# Mutating an antibody Fv against a Streptomyces NfeD-like protein

The target is an NfeD-like C-terminal domain-containing protein from Streptomyces.

Target sequence: MTRGMAEWAHGRTGRTVTWPAPDAYVLVDGVLLRMVPEPPGLPPGTPVIVRHDRARRLPVAQEDTGAAAG

Starting Fv, numbered sequentially along each chain: VH: EVQLVQSGAEVKKPGASVKVSCKASGYTLSDYFMHWVRQAPGQGLEWIGYILPLVDYITYRRKFQGRVTMTADTSTSTVYMELSSLRSEDTAVYYCARHADPSISLEYWGQGTLVTVSS VL: DVQVTQSPSSLSASVGDRVTITCRSSQSTDEYFLPRGLSWYLHKPGKAPQLLIYEVSNRASGVPDRFSGSGSGTDFTLTISSLQPEDFATYYCQQLFFLTVTFGQGTKVEIK

Here is the predicted structure of the unmutated complex.
Amino acid sequence: MTRGMAEWAHGRTGRTVTWPAPDAYVLVDGVLLRMVPEPPGLPPGTPVIVRHDRARRLPVAQEDTGAAAG
Amino acid sequence: EVQLVQSGAEVKKPGASVKVSCKASGYTLSDYFMHWVRQAPGQGLEWIGYILPLVDYITYRRKFQGRVTMTADTSTSTVYMELSSLRSEDTAVYYCARHADPSISLEYWGQGTLVTVSS
Amino acid sequence: DVQVTQSPSSLSASVGDRVTITCRSSQSTDEYFLPRGLSWYLHKPGKAPQLLIYEVSNRASGVPDRFSGSGSGTDFTLTISSLQPEDFATYYCQQLFFLTVTFGQGTKVEIK
Repeated sequence: MTRGMAEWAHGRTGRTVTWPAPDAYVLVDGVLLRMVPEPPGLPPGTPVIVRHDRARRLPVAQEDTGAAAG
Repeated sequence: EVQLVQSGAEVKKPGASVKVSCKASGYTLSDYFMHWVRQAPGQGLEWIGYILPLVDYITYRRKFQGRVTMTADTSTSTVYMELSSLRSEDTAVYYCARHADPSISLEYWGQGTLVTVSS
Repeated sequence: DVQVTQSPSSLSASVGDRVTITCRSSQSTDEYFLPRGLSWYLHKPGKAPQLLIYEVSNRASGVPDRFSGSGSGTDFTLTISSLQPEDFATYYCQQLFFLTVTFGQGTKVEIK
């Protein structure tokens, strides 16, 4: 990781493209990045929001459920 | 139970193309990267590239850029690698391989396809 | 481009010997977004390669515990604690860097 890649990716939307075990690959604007899914086990094709977890110093793919708008 | 079965040996002349198939069973083809690796006589293993069929995400080693095309047909659970403008140096055994999660290590391998390029 | 160099290129050993093979990468891997990426393979003529070790030190399924991996940064080691007749083969390390794969040139382990 470089600082530039983490800053670039944070807050962007993406989509998971592999089954996690436990990490998944996420497509973010044409770039594949390995991330921790939240919740665990998201199936391929899941919309996500990328977040940098400062406490754990790792990238998180947070499921984008539409913020429970439903 | 994961199994990768490749097409048979090929003999080609310089300048021709070859298309090698890799039929997968025991898993969902689109969910995993499929890599291609070759070994020329007397040489080590050489990575060619991979495809992730779910989104047609493809990466080729720079040396092969412009000469290699990888495709997938999910309805037949088959990946193809086509190498064009063949040279004698392309004589090799070509393997397909699926990576293991969580790593990109190549856990499952096809049996290999010998491609011979000779005048 | 990442260079991956194995040492030695070949060695002769007897059944029961401890064997050590090293792998040196020209660059260290950034692990924030990139897969942790040194693997070891066994390859015999006429057969497909066999994964032995993934992510530096994890044995693949069905691989005997006489095989172990270690290392960090740019320097990595495969150890076979007590060589068996089926272990005479060529061994390759493999590194991932920026989603591309590089194999070492191979280490041939021959019977003495």

All structures and binding outcomes here are computed predictions, not laboratory measurements.

## Tyrosine in place of VH Asp31

Q: VH Asp31 hydrogen-bonds to target Trp19 and rests against Trp19 and Pro44. Does tyrosine in its place reduce the predicted hold on the target?

A: No, the predicted hold is about the same, and the starting design remains the current lead. Tyrosine touches both residues without the hydrogen bond, which suggests that this bond is dispensable.

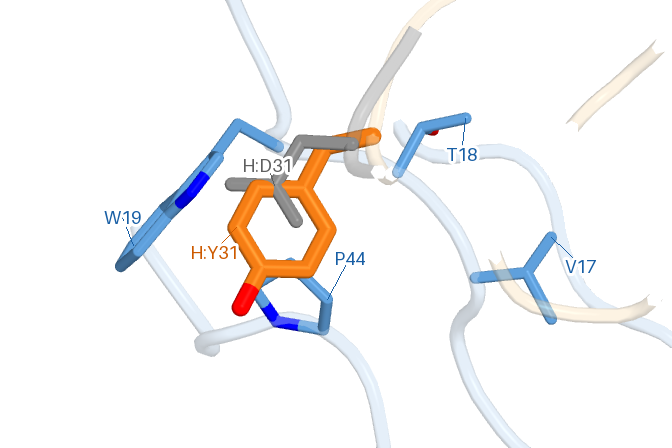
Tyrosine (orange) in place of VH Asp31 (gray), with target Val17, Thr18, Trp19 and Pro44 (blue). In every panel, a dashed line is a polar contact in that particular model; only those that persist from model to model count as bonds in the text.

## Histidine in place of VH Leu52

Q: VH Leu52 lies against target Val17. Does histidine here push the predicted affinity up or down?

A: Up, and this variant becomes the current lead. Histidine keeps the contact and hydrogen-bonds to the Val17 backbone, which leucine's side chain cannot do. That probably explains the gain, although other contacts shift: VL Tyr32 gains a hydrogen bond to target Asp23, and VL Glu55 loses its salt bridge to target Arg34.

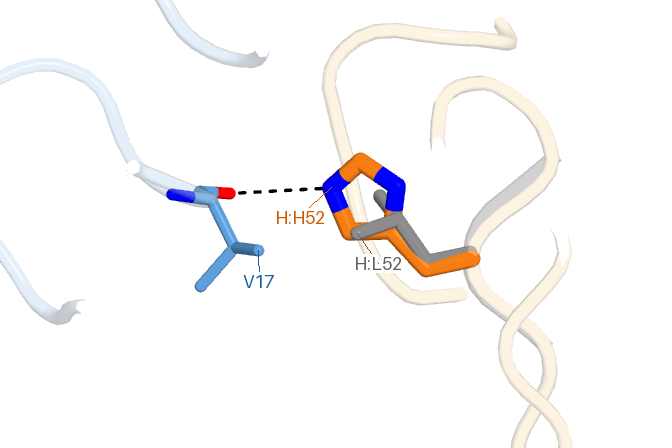
Histidine in place of VH Leu52 beside target Val17, with the old binder laid onto the new pose.

## Isoleucine in place of VH Val55

Q: VH Val55 touches target Arg15 and Val17. What would you expect from isoleucine here?

A: Expect roughly unchanged binding, so the current lead stays. Isoleucine keeps only the Arg15 contact, and its extra carbon appears to add little.

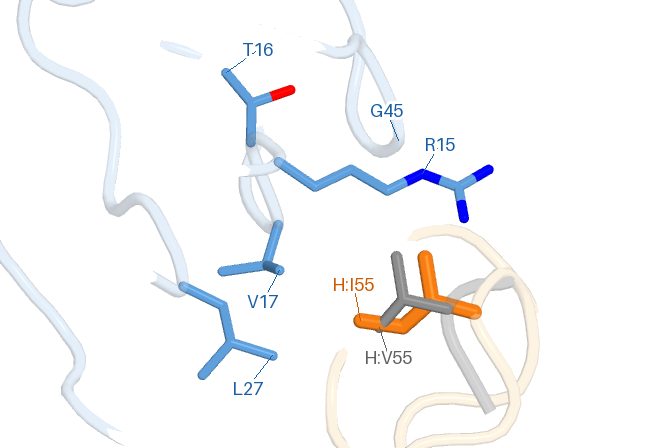
Isoleucine in place of VH Val55, with target Arg15, Val17 and Leu27.

## Tryptophan in place of VL Phe33

Q: VL Phe33 sits among target Met1, Met5, Leu33, Met35 and Pro59, and its backbone hydrogen-bonds to that of Arg34. Does tryptophan improve the modelled fit?

A: No, predicted binding is about unchanged, and the mutation is dropped. Tryptophan keeps the backbone bond, leaves target Met1 and reaches Ala6, Ala9, Val50 and His52. Phenylalanine may already cover enough of this largely nonpolar patch.

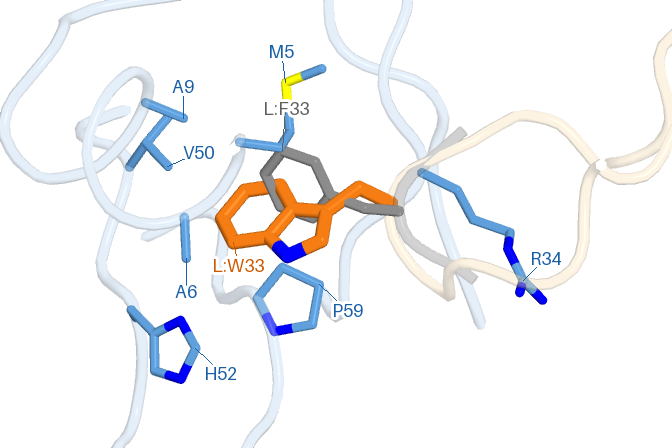
Tryptophan in place of VL Phe33, with target Met5, Arg34, Val50, His52 and Pro59.

## Tyrosine in place of VH Leu54, alanine in place of VL Pro35

Q: VH Leu54 contacts target Pro44 and Gly45, while VL Pro35 contacts target Tyr25 and Leu32. Does a variant with tyrosine and alanine, respectively, lose predicted affinity?

A: Yes, the predicted loss is large, and neither mutation is kept. The model finds no reliable placement for the binder. Tyrosine's bulk or the loss of proline's rigidity could be responsible, but this variant cannot separate them.

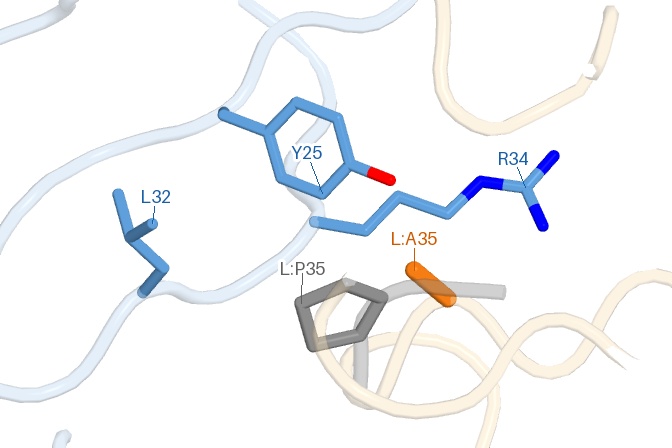
Alanine in place of VL Pro35, with target Tyr25, Leu32 and Arg34.

## Phenylalanine in place of VH Leu54

Q: VH Leu54, against target Pro44 and Gly45, now changes alone. What does phenylalanine do to the modelled interaction?

A: It loosens the modelled interaction, so leucine stays. The binder's position is again uncertain. A rigid aromatic ring may fit this target loop poorly, which would also agree with the tyrosine variant.

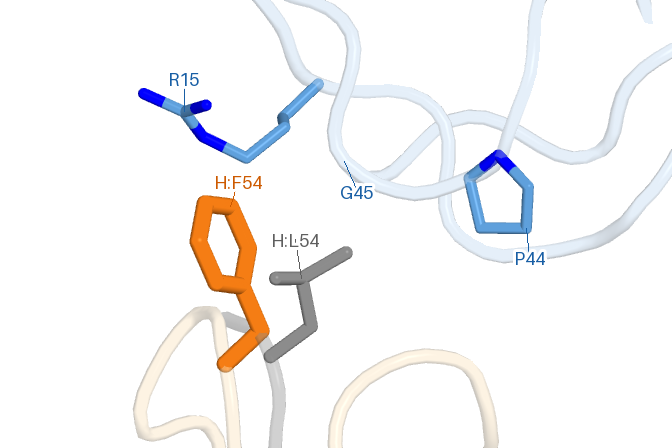
Phenylalanine in place of VH Leu54, with target Arg15, Pro44 and Gly45.

## Isoleucine in place of VL Leu99

Q: VL Leu99 lies along target Gly30, Val31 and Leu32. Does isoleucine reduce the predicted hold?

A: No, the predicted hold becomes firmer, and this variant is now the current lead. Isoleucine only grazes those residues and target Leu27, while VL Leu34 gains contact with target Met5. The local contacts do not explain the improvement.

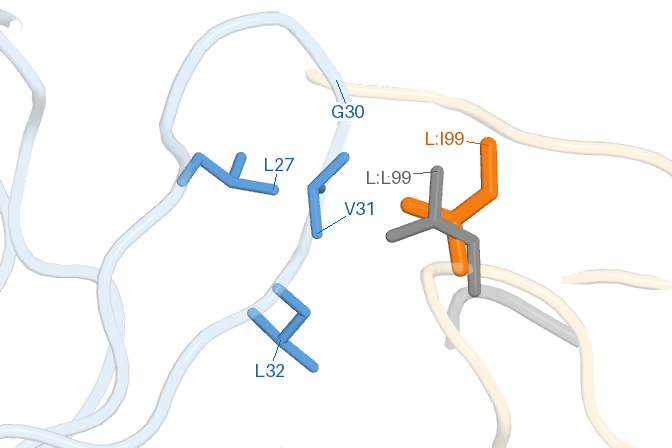
Isoleucine in place of VL Leu99, with target Leu27, Gly30, Val31 and Leu32.

## Isoleucine in place of VH Val55, tyrosine in place of VL Pro35

Q: VH Val55 meets target Arg15 and Val17, and VL Pro35 meets target Tyr25 and Leu32. Do isoleucine and tyrosine, respectively, move the predicted affinity up or down?

A: Up, and both join the current lead. Isoleucine touches Arg15, while tyrosine finds no consistent partner. VL Phe98 gains a backbone-to-backbone hydrogen bond with target Leu32, and VL Phe33 trades its bond with target Arg34 for packing. The VL loops may be settling differently, but neither mutation can take sole credit.

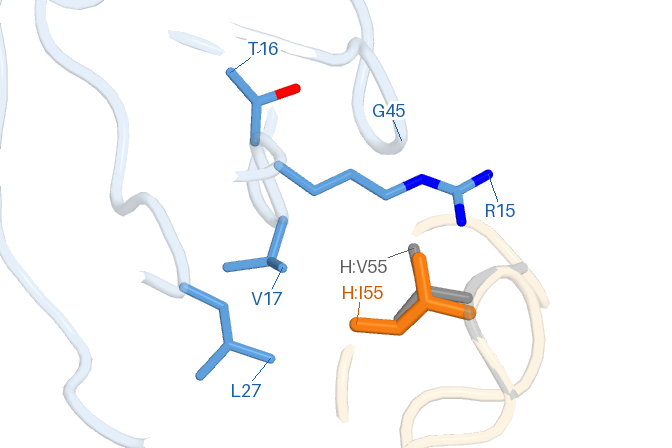
Isoleucine in place of VH Val55, with target Arg15, Val17 and Leu27.

## Glutamine in place of VL Arg36

Q: VL Arg36 presses against target Arg34, bringing positive charges together. What would you expect from glutamine here?

A: Expect much the same binding, and the current lead stands. Glutamine makes no lasting target contact, while VL Tyr35 now meets Arg34. Relief of repulsion may be offset by the loss of arginine's packing.

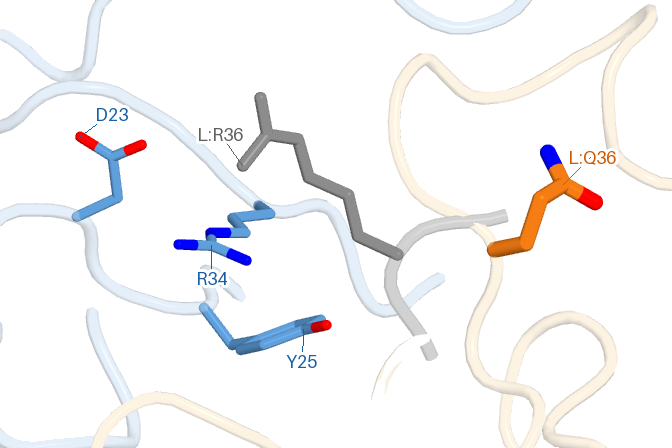
Glutamine in place of VL Arg36, with target Asp23, Tyr25 and Arg34.

## Leucine in place of VH Tyr57

Q: VH Tyr57 leans on target Leu27. Does leucine improve complementarity in the model?

A: No, predicted binding worsens greatly, so tyrosine stays. No dependable arrangement of the complex emerges. The broad ring may provide support that a smaller aliphatic side chain cannot.

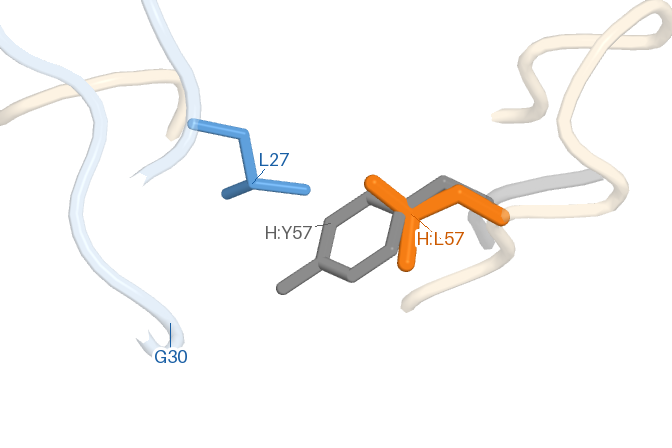
Leucine in place of VH Tyr57, laid onto the earlier design's pose, with target Leu27 and Gly30.

## Asparagine in place of VH His99

Q: VH His99, in CDR-H3, touches target Thr18. Does the asparagine variant lose predicted affinity?

A: No, it gains predicted affinity and becomes the current lead. Asparagine only brushes Thr18, but VH Pro102 gains a backbone hydrogen bond to that residue. Target Tyr25 also gains a hydrogen bond with VL Glu55 and packing from VL Leu96. The smaller side chain may let neighbouring loops seat more closely.

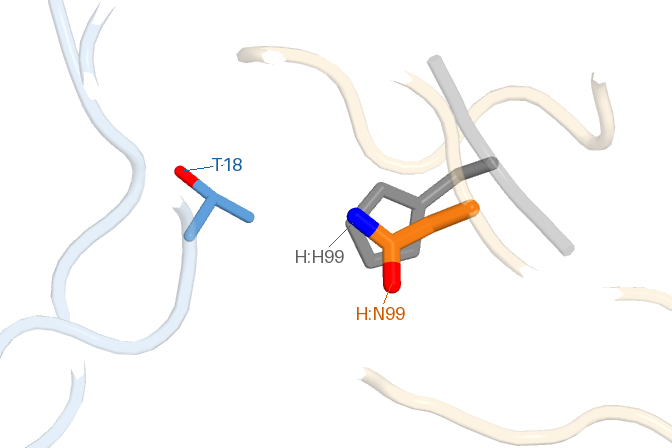
Asparagine in place of VH His99, with target Thr18.

## Leucine in place of VL Phe98

Q: VL Phe98 contacts target Met5 and Val31, and its backbone hydrogen-bonds to that of Leu32. What does leucine do to the modelled interaction?

A: It greatly loosens the modelled interaction and is not kept. Leucine merely skims Val31 and Leu32, and the backbone bond disappears, as does the bond between VH Pro102 and target Thr18. The ring probably holds CDR-L3 in position against the target strand.

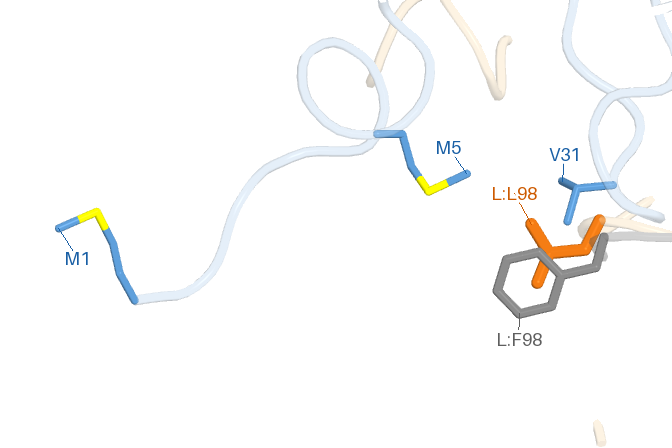
Leucine in place of VL Phe98, with target Met1, Met5 and Val31.

## Glutamine in place of VL Arg36, alongside VH Asn99

Q: In the current lead, VL Arg36 remains near target Arg34 but no longer packs against it. Does glutamine reduce the predicted hold?

A: No, the predicted hold becomes firmer, and the mutation is carried forward. Glutamine lightly touches target Tyr25. Removing the positive charge may now relieve repulsion without sacrificing packing, which would explain why the same mutation made little difference before VH Asn99 was present.

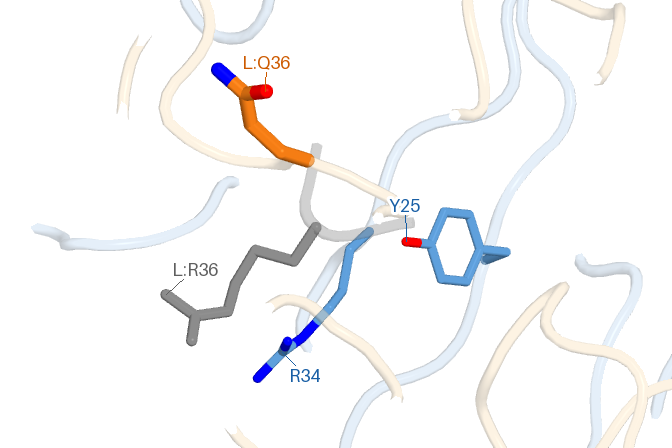
Glutamine in place of VL Arg36, with target Tyr25 and Arg34.

## Tyrosine in place of VH Ile55, lysine in place of VH Ile104

Q: VH Ile55 rests on target Arg15, and VH Ile104 on target Tyr25. Do tyrosine and lysine, respectively, push the predicted affinity up or down?

A: Far down, and both are dropped. The model cannot settle on how this variant docks. Tyrosine may crowd CDR-H2, or lysine may bury a charge against Tyr25, but neither mutation is tested alone.

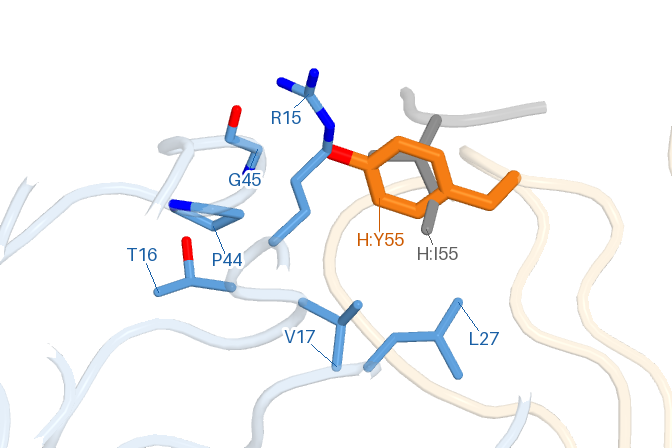
Tyrosine in place of VH Ile55, with target Arg15, Val17, Leu27 and Pro44.

## Threonine in place of VH His52

Q: VH His52 touches target Val17 and hydrogen-bonds to its backbone. What would you expect from threonine here?

A: Expect much weaker binding, so histidine stays. The predicted complex is too uncertain to show new contacts. Threonine can form hydrogen bonds, but is probably too short to replace histidine's bond or the packing that both histidine and leucine supply.

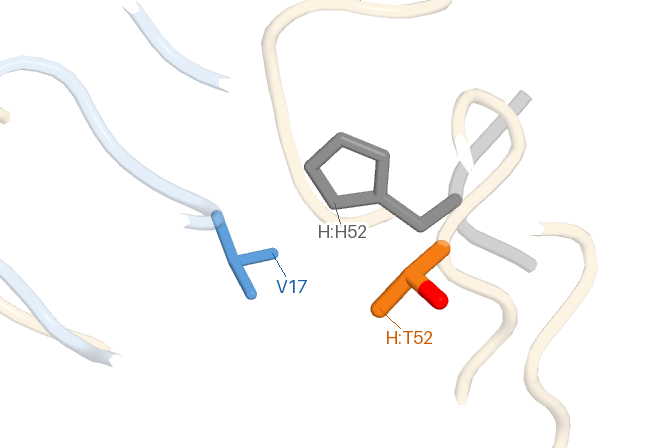
Threonine in place of VH His52, with target Val17.

## The final design and what the target wants

The best design carries VH His52, Ile55 and Asn99 with VL Tyr35, Gln36 and Ile99. It is predicted to bind far better than the starting Fv, with a confidently modelled interface.

Final sequences: VH: EVQLVQSGAEVKKPGASVKVSCKASGYTLSDYFMHWVRQAPGQGLEWIGYIHPLIDYITYRRKFQGRVTMTADTSTSTVYMELSSLRSEDTAVYYCARNADPSISLEYWGQGTLVTVSS VL: DVQVTQSPSSLSASVGDRVTITCRSSQSTDEYFLYQGLSWYLHKPGKAPQLLIYEVSNRASGVPDRFSGSGSGTDFTLTISSLQPEDFATYYCQQLFFITVTFGQGTKVEIK

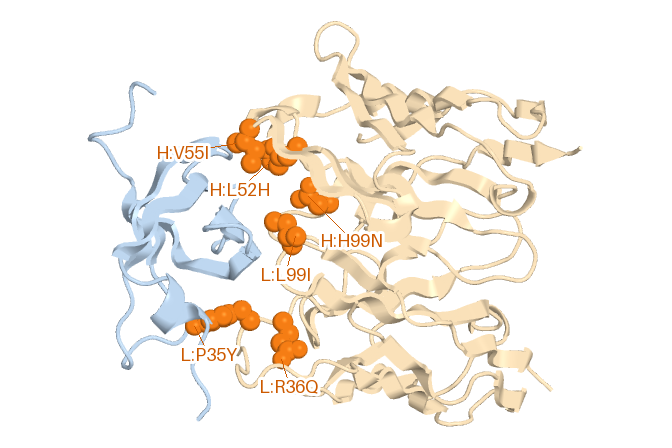
The whole final complex, with the target pale blue, the binder pale orange and side chains that differ from the start as orange spheres.

In VH, the predictions favor histidine at 52 to reach the backbone of target Val17, leucine at 54 against target Pro44 and Gly45, and tyrosine at 57 over target Leu27. Position 55 accepts valine or isoleucine, and 31 accepts aspartate or tyrosine beside target Trp19. In CDR-H3, compact Asn99 is favored, with Pro102 bonding to target Thr18 and Ile104 covering target Tyr25.

In VL, they favor an aromatic ring at 98 against target Met5 and Val31, with isoleucine beside it at 99. Either phenylalanine or tryptophan serves at 33. VL Glu55 hydrogen-bonds to target Tyr25 and pairs with Arg34, while VL Leu96 packs against target Tyr25 and Leu32. Once VH Asn99 is present, neutral glutamine is preferred to arginine at VL 36.

The predictions argue against aromatic rings at VH 54, a short side chain such as threonine at VH 52, and leucine in place of VH Tyr57 or VL Phe98. They also disfavor tyrosine at VH 55 combined with lysine at VH 104.